Scientist: The target is a BspA family leucine-rich repeat surface protein from Bacteria.
Target sequence: MKHKPTNVFELKELVRNEKINLGDIDTSNVGSFGLLFQNSTRKDFSGIETWGTSNVTYMVGTFSGAKHFNQDISSWDVSNVFEMSNMFLDADSFNQVVKWLGCS
Starting VH and VL, each numbered sequentially: VH: EVQLVESGGGLVQPGKSLKLSCEASGFTSNNNNEHWVRQAPGRGLESVAYIGGIRGRKKYADAVKGRFTVSRDNAKNLLFLQMNILKSEDTAMYYCAREDGPTEYWGQGTMVTVSS VL: DIQMTQSPSSLPASLGDRVTINCQASQDVGYALNWYQQKPGKAPKLLIYYLDNLEDGVPSRFSGSGSGRDSSFTISSLESEDIGSYYCQQAKTELRTFGPGTKLEIK

Predicted structure:
Amino acid sequence: MKHKPTNVFELKELVRNEKINLGDIDTSNVGSFGLLFQNSTRKDFSGIETWGTSNVTYMVGTFSGAKHFNQDISSWDVSNVFEMSNMFLDADSFNQVVKWLGCS
Amino acid sequence: EVQLVESGGGLVQPGKSLKLSCEASGFTSNNNNEHWVRQAPGRGLESVAYIGGIRGRKKYADAVKGRFTVSRDNAKNLLFLQMNILKSEDTAMYYCAREDGPTEYWGQGTMVTVSS
Amino acid sequence: DIQMTQSPSSLPASLGDRVTINCQASQDVGYALNWYQQKPGKAPKLLIYYLDNLEDGVPSRFSGSGSGRDSSFTISSLESEDIGSYYCQQAKTELRTFGPGTKLEIK
Repeated sequence: MKHKPTNVFELKELVRNEKINLGDIDTSNVGSFGLLFQNSTRKDFSGIETWGTSNVTYMVGTFSGAKHFNQDISSWDVSNVFEMSNMFLDADSFNQVVKWLGCS
Repeated sequence: EVQLVESGGGLVQPGKSLKLSCEASGFTSNNNNEHWVRQAPGRGLESVAYIGGIRGRKKYADAVKGRFTVSRDNAKNLLFLQMNILKSEDTAMYYCAREDGPTEYWGQGTMVTVSS
Repeated sequence: DIQMTQSPSSLPASLGDRVTINCQASQDVGYALNWYQQKPGKAPKLLIYYLDNLEDGVPSRFSGSGSGRDSSFTISSLESEDIGSYYCQQAKTELRTFGPGTKLEIK
């Protein structure tokens, strides 16, 4: 892992750089994914499925307006997430079956 | 139109119990996170209790743990706060609040006065 | 517990002034930071959610900004109807925490 952000603002800066592979980011110290990919132009989300999410409690608008997002994130541990409003709002390419979305 | 209406407040002696109700109307969903927030006269806002919309998890302020219980009846759109072993420091206006997406709605409050 | 502080506690200002209220959290709250207005005798009203998003129907003279621990609330040009108390609130945890409030007065 090449990057280890400690908050959502640092993580957002990293993910806005489309040359950074998402699989090179260690998310274990980030407790919020709020608005993380809001209106993102990123096309390649590979590696995001490997993110550690067990400490994340807040996912409001994480992919809101991320027009190219369509990665399978069923592997994410969302057991501690209490807020997911608008997580995929206007994510026009999103077409995945995510088992934990039915529980949220 | 969305509306929240609290009821059940009043004057009560220390050590007694009181149950507050909050009736919700006009919401399109009934799996919303809900809150009880209080404000002592001339003081700021203090969260008292939380009940989660998805999993029904309950959380309480330290000052009320073991004395207050939040519950709801989704079929009747009612949120409750059971207040046991009331103390003078529980004197406050009690508001209910309900999240609706990124926003939230508040009732106008019901006054609880704990006095001998 | 996430503790919230606000400054100033009382803010006398003149009509037309630019007003800024600051809020600090004891730990990072990300975008989970809201601002409320409470007019005397009324229930609190949400003005700003997710750090800097304006609630529907709230005048554009109100704005929010900041980062994980430090946020601010600004009224670009104070109007007489803006009298009241203002509270920041963290929404990162299930049980939310309010700042102690700022009483805004027209001098």
Every structure and every verdict on binding here is computed, a prediction resting on a score of the modelled interface, not a measurement. First step: do VH Tyr50 to Met, VL Gly30 to Leu and VL Lys92 to Thr together make this a better or a worse binder?

Colleague: A worse one, by prediction, so the starting design stays the template. All three residues make only light contact there: Tyr50 (CDR-H2) with target Phe82, Gly30 (CDR-L1) with Val8 and Phe9, and Lys92 (CDR-L3) with Thr57 and Phe82. The triple mutant has no reliably modelled pose, so its contacts can't be read, nor can the blame be divided.

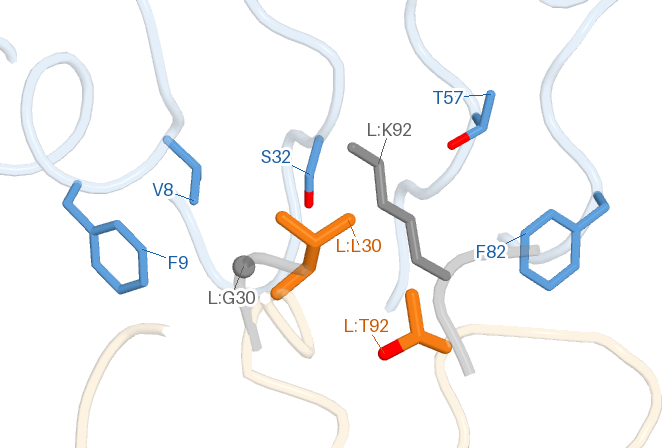
VL Gly30 to Leu and Lys92 to Thr near target Val8, Phe9, Ser32, Thr57 and Phe82; old side chains are gray, new ones orange and target residues blue. In every panel, a dashed line is a polar contact in that particular model; only those that persist from model to model count as bonds in the text.

Scientist: Which direction does binding move with VL Gly30 to Leu plus VL Glu94 to Val?

Colleague: Downward, the model predicts, and the template is unchanged. Glu94, in CDR-L3, rests against target Phe82 in the template, while Gly30 only grazes Val8 and Phe9. Again the variant can't be placed with confidence. Leucine is much bulkier than glycine, which may crowd that spot, but the mutations aren't separated.

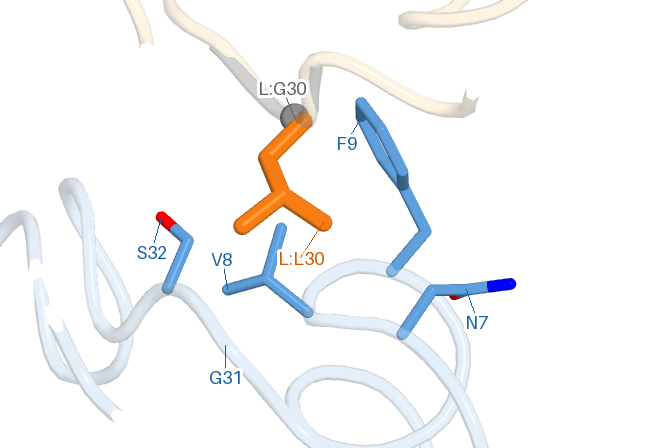
VL Gly30 to Leu, laid onto the earlier design's pose, near target Asn7, Val8, Phe9, Gly31 and Ser32.

Scientist: Is binding lost with VH Arg55 to Thr and VL Ala32 to Leu?

Colleague: Yes, it is predicted to decline, and the template stays. Arg55, in CDR-H2, hydrogen-bonds through its side chain to the target backbone at Val78 and Val81. Ala32, in CDR-L1, packs against Tyr58. Threonine is much shorter than arginine and may not reach as far, but the modelled pose is too uncertain to show what replaces either contact.

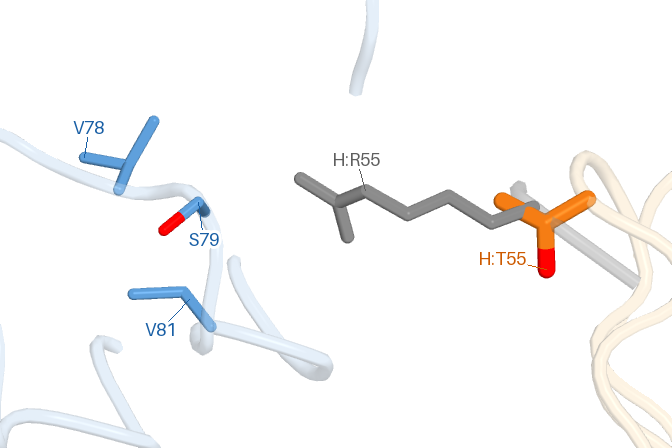
VH Arg55 to Thr, laid onto the earlier design's pose, near target Val78, Ser79 and Val81.

Scientist: Next, VH Ile54 to Phe, VH Gly101 to Ala and VL Tyr50 to Glu. A better binder or a worse one?

Colleague: Worse, according to the prediction; the template holds. VL Tyr50, in CDR-L2, packs on target Leu35 and Val60. Glutamate would put a charge beside those two apolar residues, a plausible reason for the drop. The two VH residues have only slight contacts, Ile54 (CDR-H2) with Cys103 and Gly101 (CDR-H3) with Ser85. With no dependable pose, their share is unknown.

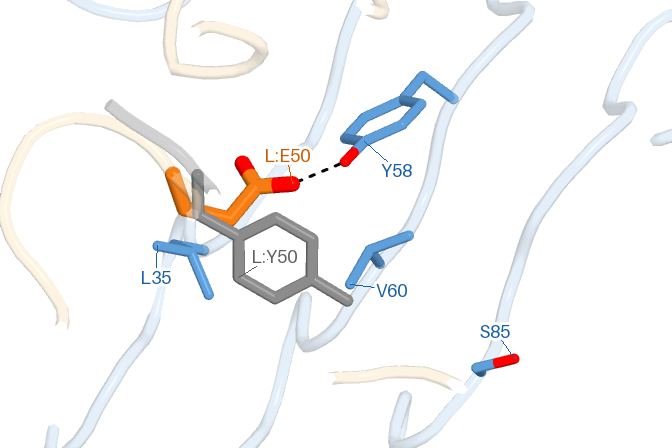
VL Tyr50 to Glu near target Leu35, Tyr58, Val60 and Ser85.

Scientist: And which way does binding go with VH Glu99 to Thr, VL Glu55 to Ala and VL Arg96 to Lys?

Colleague: Upward, in the prediction, so all three mutations enter the template. VH Glu99, in CDR-H3, sits close to target Glu83, and two negative charges repel. Thr99 is neutral and makes no steady contact of its own, so relief of that repulsion is the likeliest gain. VL positions 55 (CDR-L2) and 96 (CDR-L3) have no steady target contact before or after, though their part isn't excluded.

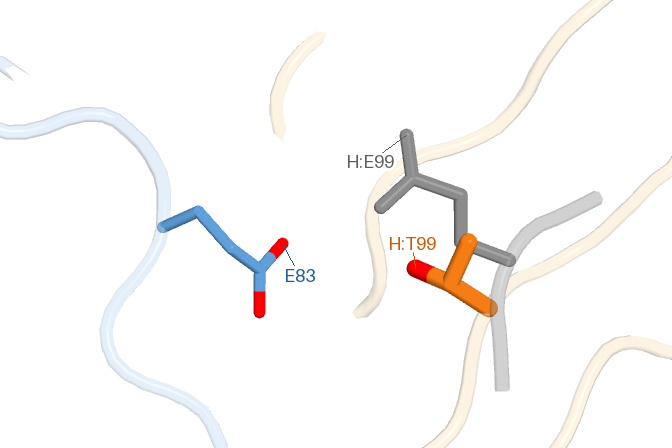
VH Glu99 to Thr near target Glu83.

Scientist: On that new template, is binding lost with VH Arg55 to Ile, VL Gly30 to Leu and VL Leu51 to Asn?

Colleague: Yes, and the predicted loss is large; the template stays. Arg55 now hydrogen-bonds to the backbone of target Val78, Ser79 and Val81 and also packs on Ser79. Leu51, in CDR-L2, packs on Phe9, and Gly30 brushes Val8 and Phe9. Polar asparagine is probably a poorer partner for Phe9 than leucine, but the variant's pose is unreliable and the three effects are tangled.

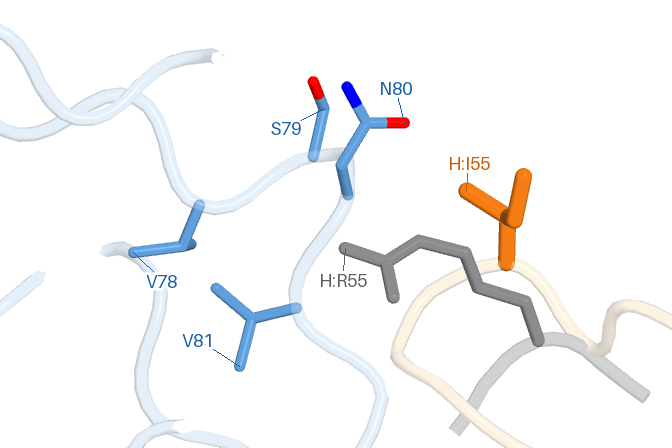
VH Arg55 to Ile near target Val78, Ser79, Asn80 and Val81.

Scientist: Would VH Tyr50 to Asp, VL Ala32 to Met and VL Lys92 to Gly give a better or a worse binder?

Colleague: A far worse one, as predicted, and nothing carries forward. Ala32 loses its confirmed place against target Tyr58, and methionine, like leucine in the earlier step, is larger than alanine; the space may be tight. Tyr50 touches Phe82 lightly, and Lys92 touches Thr57 and Phe82. No trustworthy pose shows which replacement hurts most.

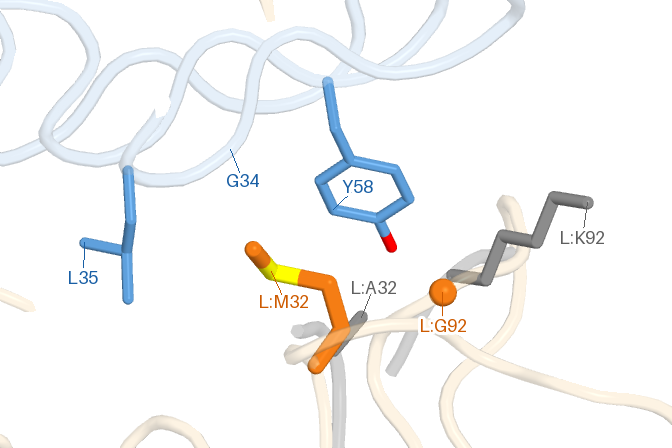
VL Ala32 to Met and Lys92 to Gly near target Gly34, Leu35 and Tyr58.

Scientist: Which direction for VH Pro102 to Ser with VL Tyr50 to Leu?

Colleague: Up, the model predicts, and both mutations join the template. VL Leu50 keeps the packing on target Leu35 and Val60 and adds Tyr58. An apolar side chain suits those neighbours, which also fits glutamate's poor showing here. VH position 102, in CDR-H3, grazes Asn86 with either residue, so the contacts point to Leu50, without proving it.

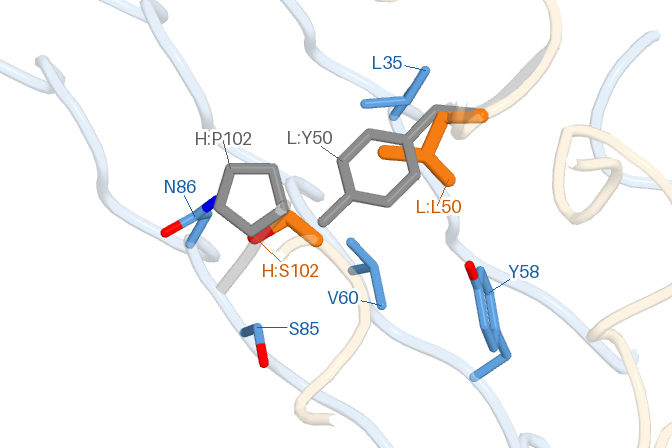
VL Tyr50 to Leu and VH Pro102 to Ser near target Leu35, Tyr58, Val60, Ser85 and Asn86.

Scientist: Is binding lost with VH Arg55 to Lys, VH Arg57 to Leu and VL Gly30 to Leu?

Colleague: Yes, heavily, by prediction; the template is kept. Arg55 still bonds to the backbone of target Val78 and Val81 and packs on Ser79. Lysine keeps the positive charge, so charge alone evidently doesn't rescue this combination. Arg57, also in CDR-H2, skims Asn80, and Gly30 skims Val8 and Phe9. The pose is too uncertain to say more.

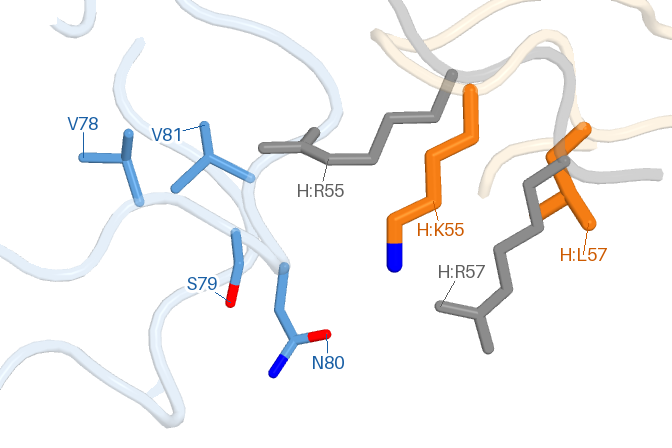
VH Arg55 to Lys and Arg57 to Leu near target Val78, Ser79, Asn80 and Val81.

Scientist: Then VH Asp100 to Glu, VH Gly101 to Ile and VL Asp28 to Ser: better or worse?

Colleague: Much worse, the prediction says, and the template remains. Yet Ile101 gains packing on target Val60, Ser85 and Asn86, where Gly101 only touched Ser85. Elsewhere, VL Tyr31 loses its hydrogen bond to Lys12, and Ser28 (CDR-L1) drops Asp28's faint contacts with Asn7 and Phe9. VH position 100 has no steady contact either way. Perhaps the bulk of isoleucine shifts the binder, costing more than it earns.

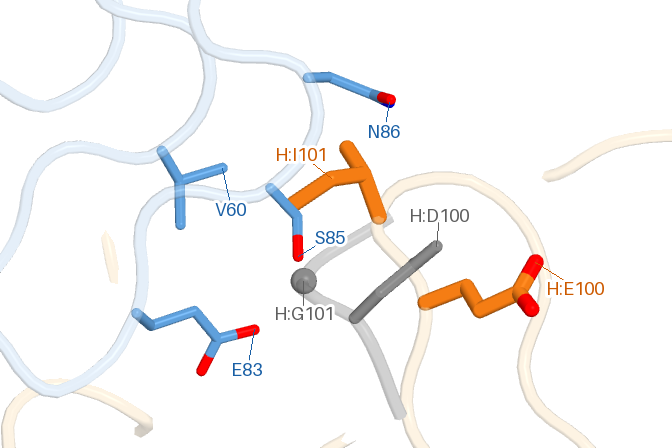
VH Gly101 to Ile and Asp100 to Glu, with the old binder laid onto the new pose, near target Val60, Glu83, Ser85 and Asn86.

Scientist: Which way does binding move when VL Gly30 becomes Tyr and VL Tyr31 becomes Gly?

Colleague: Sharply downward, as modelled; the template is untouched. Tyr31, in CDR-L1, packs on target Val8, Phe9, Lys12 and Leu35 and hydrogen-bonds to Lys12. Gly31 merely touches Phe9. Tyr30 does pack on Asn7, Val8 and Phe9, but Ala32 also loses Tyr58. An aromatic ring one position earlier apparently doesn't make up for the missing one.

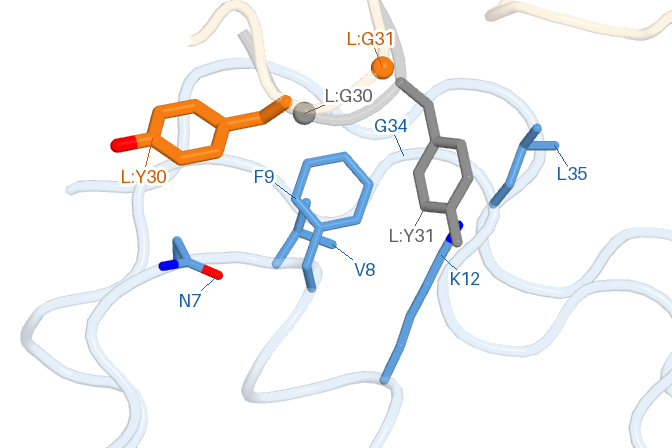
VL Tyr31 to Gly and Gly30 to Tyr near target Asn7, Val8, Phe9, Lys12, Gly34 and Leu35.

Scientist: Is binding lost with VH Arg55 to Leu and VL Lys92 to Phe?

Colleague: No, it's gained, and by a wide margin in the prediction, so both mutations go into the template. Leu55 gives up arginine's backbone hydrogen bonds but packs on target Asn80, Val81 and Phe82. Phe92 packs on Gly31, Ser32 and Tyr58, where Lys92 had only light contacts. VH Ile54 now packs on Glu83, while VH Asn33 loses a hydrogen bond to the backbone of Phe82. Added apolar and aromatic packing probably outweighs the lost bonds, though the two mutations aren't tested apart.

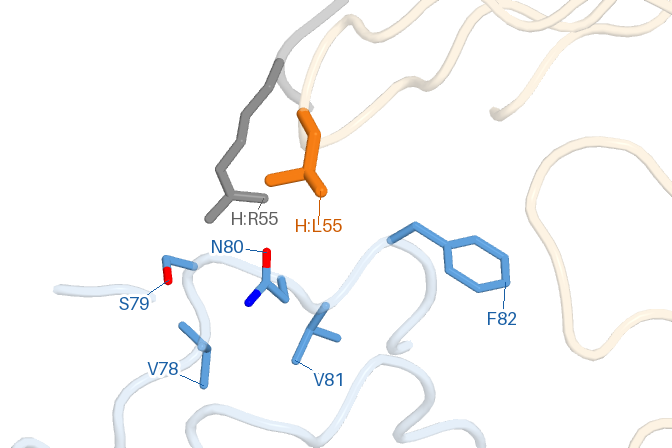
VH Arg55 to Leu near target Val78, Ser79, Asn80, Val81 and Phe82.

Scientist: With those in place, do VH Asn33 to Leu and VL Tyr31 to Lys make a better or a worse binder?

Colleague: A far worse one, by prediction; the template stands. Asn33, in CDR-H1, hydrogen-bonds to target Glu83, which leucine's side chain can't do. VL Tyr31 packs on Val8, Phe9, Lys12 and Leu35, and lysine would bring a positive charge towards Lys12. Either could contribute, but the variant has no confident placement.

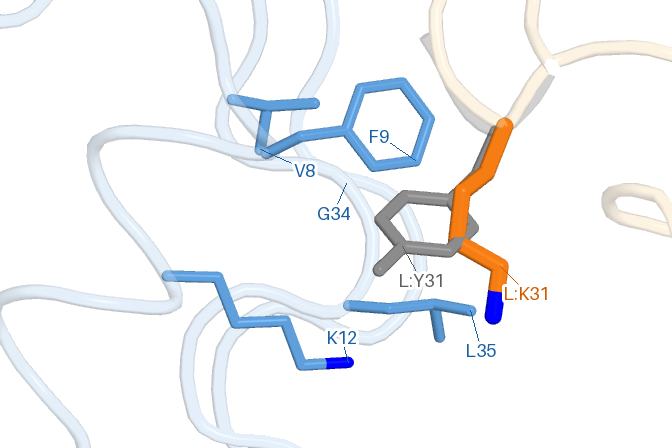
VL Tyr31 to Lys, laid onto the earlier design's pose, near target Val8, Phe9, Lys12, Gly34 and Leu35.

Scientist: Which direction with VL Leu50 to Tyr and VL Leu51 to Ile?

Colleague: Steeply down, the model predicts, leaving the template as it is. Tyr50 retains packing on target Leu35 and Val60 but loses Tyr58. Ile51 has no steady contact, where Leu51 packed on Phe9, and VL Phe92 also lets go of Tyr58. Less apolar packing is the likely reason, shared between the two mutations in unknown proportion.

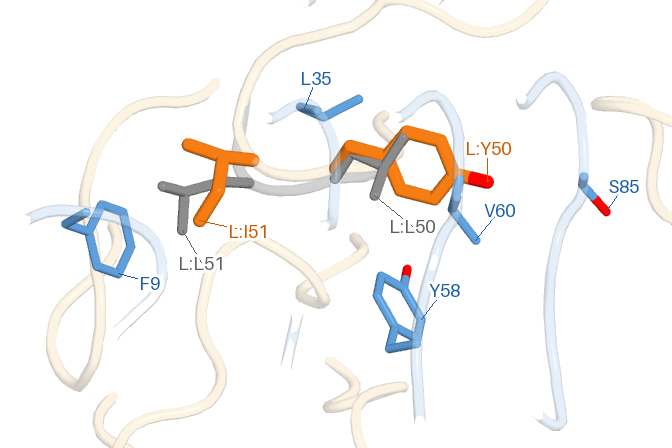
VL Leu50 to Tyr and Leu51 to Ile near target Phe9, Leu35, Tyr58, Val60 and Ser85.

Scientist: Is binding lost with VH Tyr50 to Phe and VL Asn53 to Asp?

Colleague: No, it's predicted to hold about level, so the template doesn't change. Phe50 touches target Phe82 as lightly as Tyr50 did; the ring is kept and only the hydroxyl goes. Asp53, in CDR-L2, loses a faint contact with Leu35. Some contacts appear: Asn33 to the backbone of Phe82, Leu55 on Ser79, and a hydrogen bond from Arg57 to Asn80. Why they bring no predicted gain isn't clear.

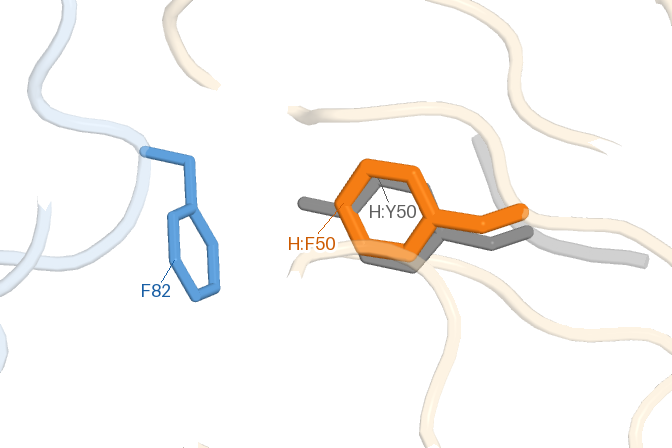
VH Tyr50 to Phe near target Phe82.

Scientist: So which design comes out on top?

Colleague: The template from the Arg55 to Leu and Lys92 to Phe step, predicted to bind far better than the start. It carries VH Leu55, Thr99 and Ser102, and VL Leu50, Ala55, Phe92 and Lys96.
Final VH and VL: VH: EVQLVESGGGLVQPGKSLKLSCEASGFTSNNNNEHWVRQAPGRGLESVAYIGGILGRKKYADAVKGRFTVSRDNAKNLLFLQMNILKSEDTAMYYCARTDGSTEYWGQGTMVTVSS VL: DIQMTQSPSSLPASLGDRVTINCQASQDVGYALNWYQQKPGKAPKLLIYLLDNLADGVPSRFSGSGSGRDSSFTISSLESEDIGSYYCQQAFTELKTFGPGTKLEIK

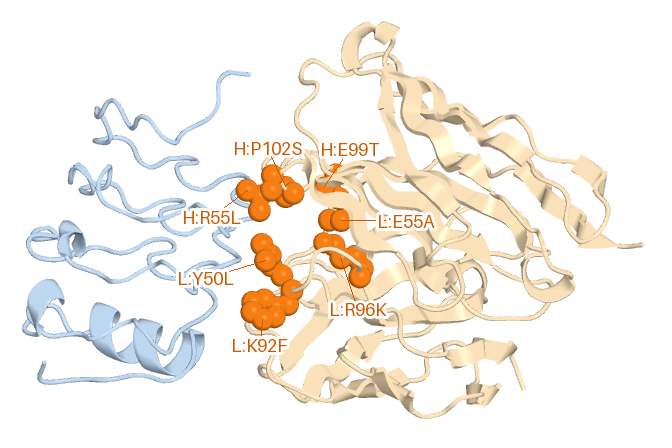
The whole final complex, target pale blue and binder pale orange, with the side chains that differ from the start as orange spheres.

Scientist: What does this target want from a binder?

Colleague: The predictions favor an apolar and aromatic VL surface. Tyr31 covers target Val8, Phe9, Lys12 and Leu35, and both replacements, Gly and Lys, sit in far worse designs. Leu50 suits Leu35, Tyr58 and Val60; glutamate and a return to tyrosine both accompany losses. Leu51 serves Phe9 better than Asn or Ile appear to. Phe92 adds packing by Tyr58, and small Ala32 seems preferable to Leu or Met there. Glu94 lies on Phe82, and its one replacement, Val, falls in a losing pair.

On VH, they favor Leu55 against Asn80, Val81 and Phe82. Being apolar may not suffice, since Ile55 is in a failed combination, as are Thr and Lys. Asn33 offers a polar partner for Glu83, Ile54 packs on that same residue, and a neutral residue at 99 avoids a clash of charges with it.

What to avoid, still as predictions: an acid facing Glu83, a charge at VL 50, and bulk at VL Gly30 or VH Gly101, where every larger residue tried comes with a loss. Most of these mutations arrive in groups, so each lesson is a lead to test singly.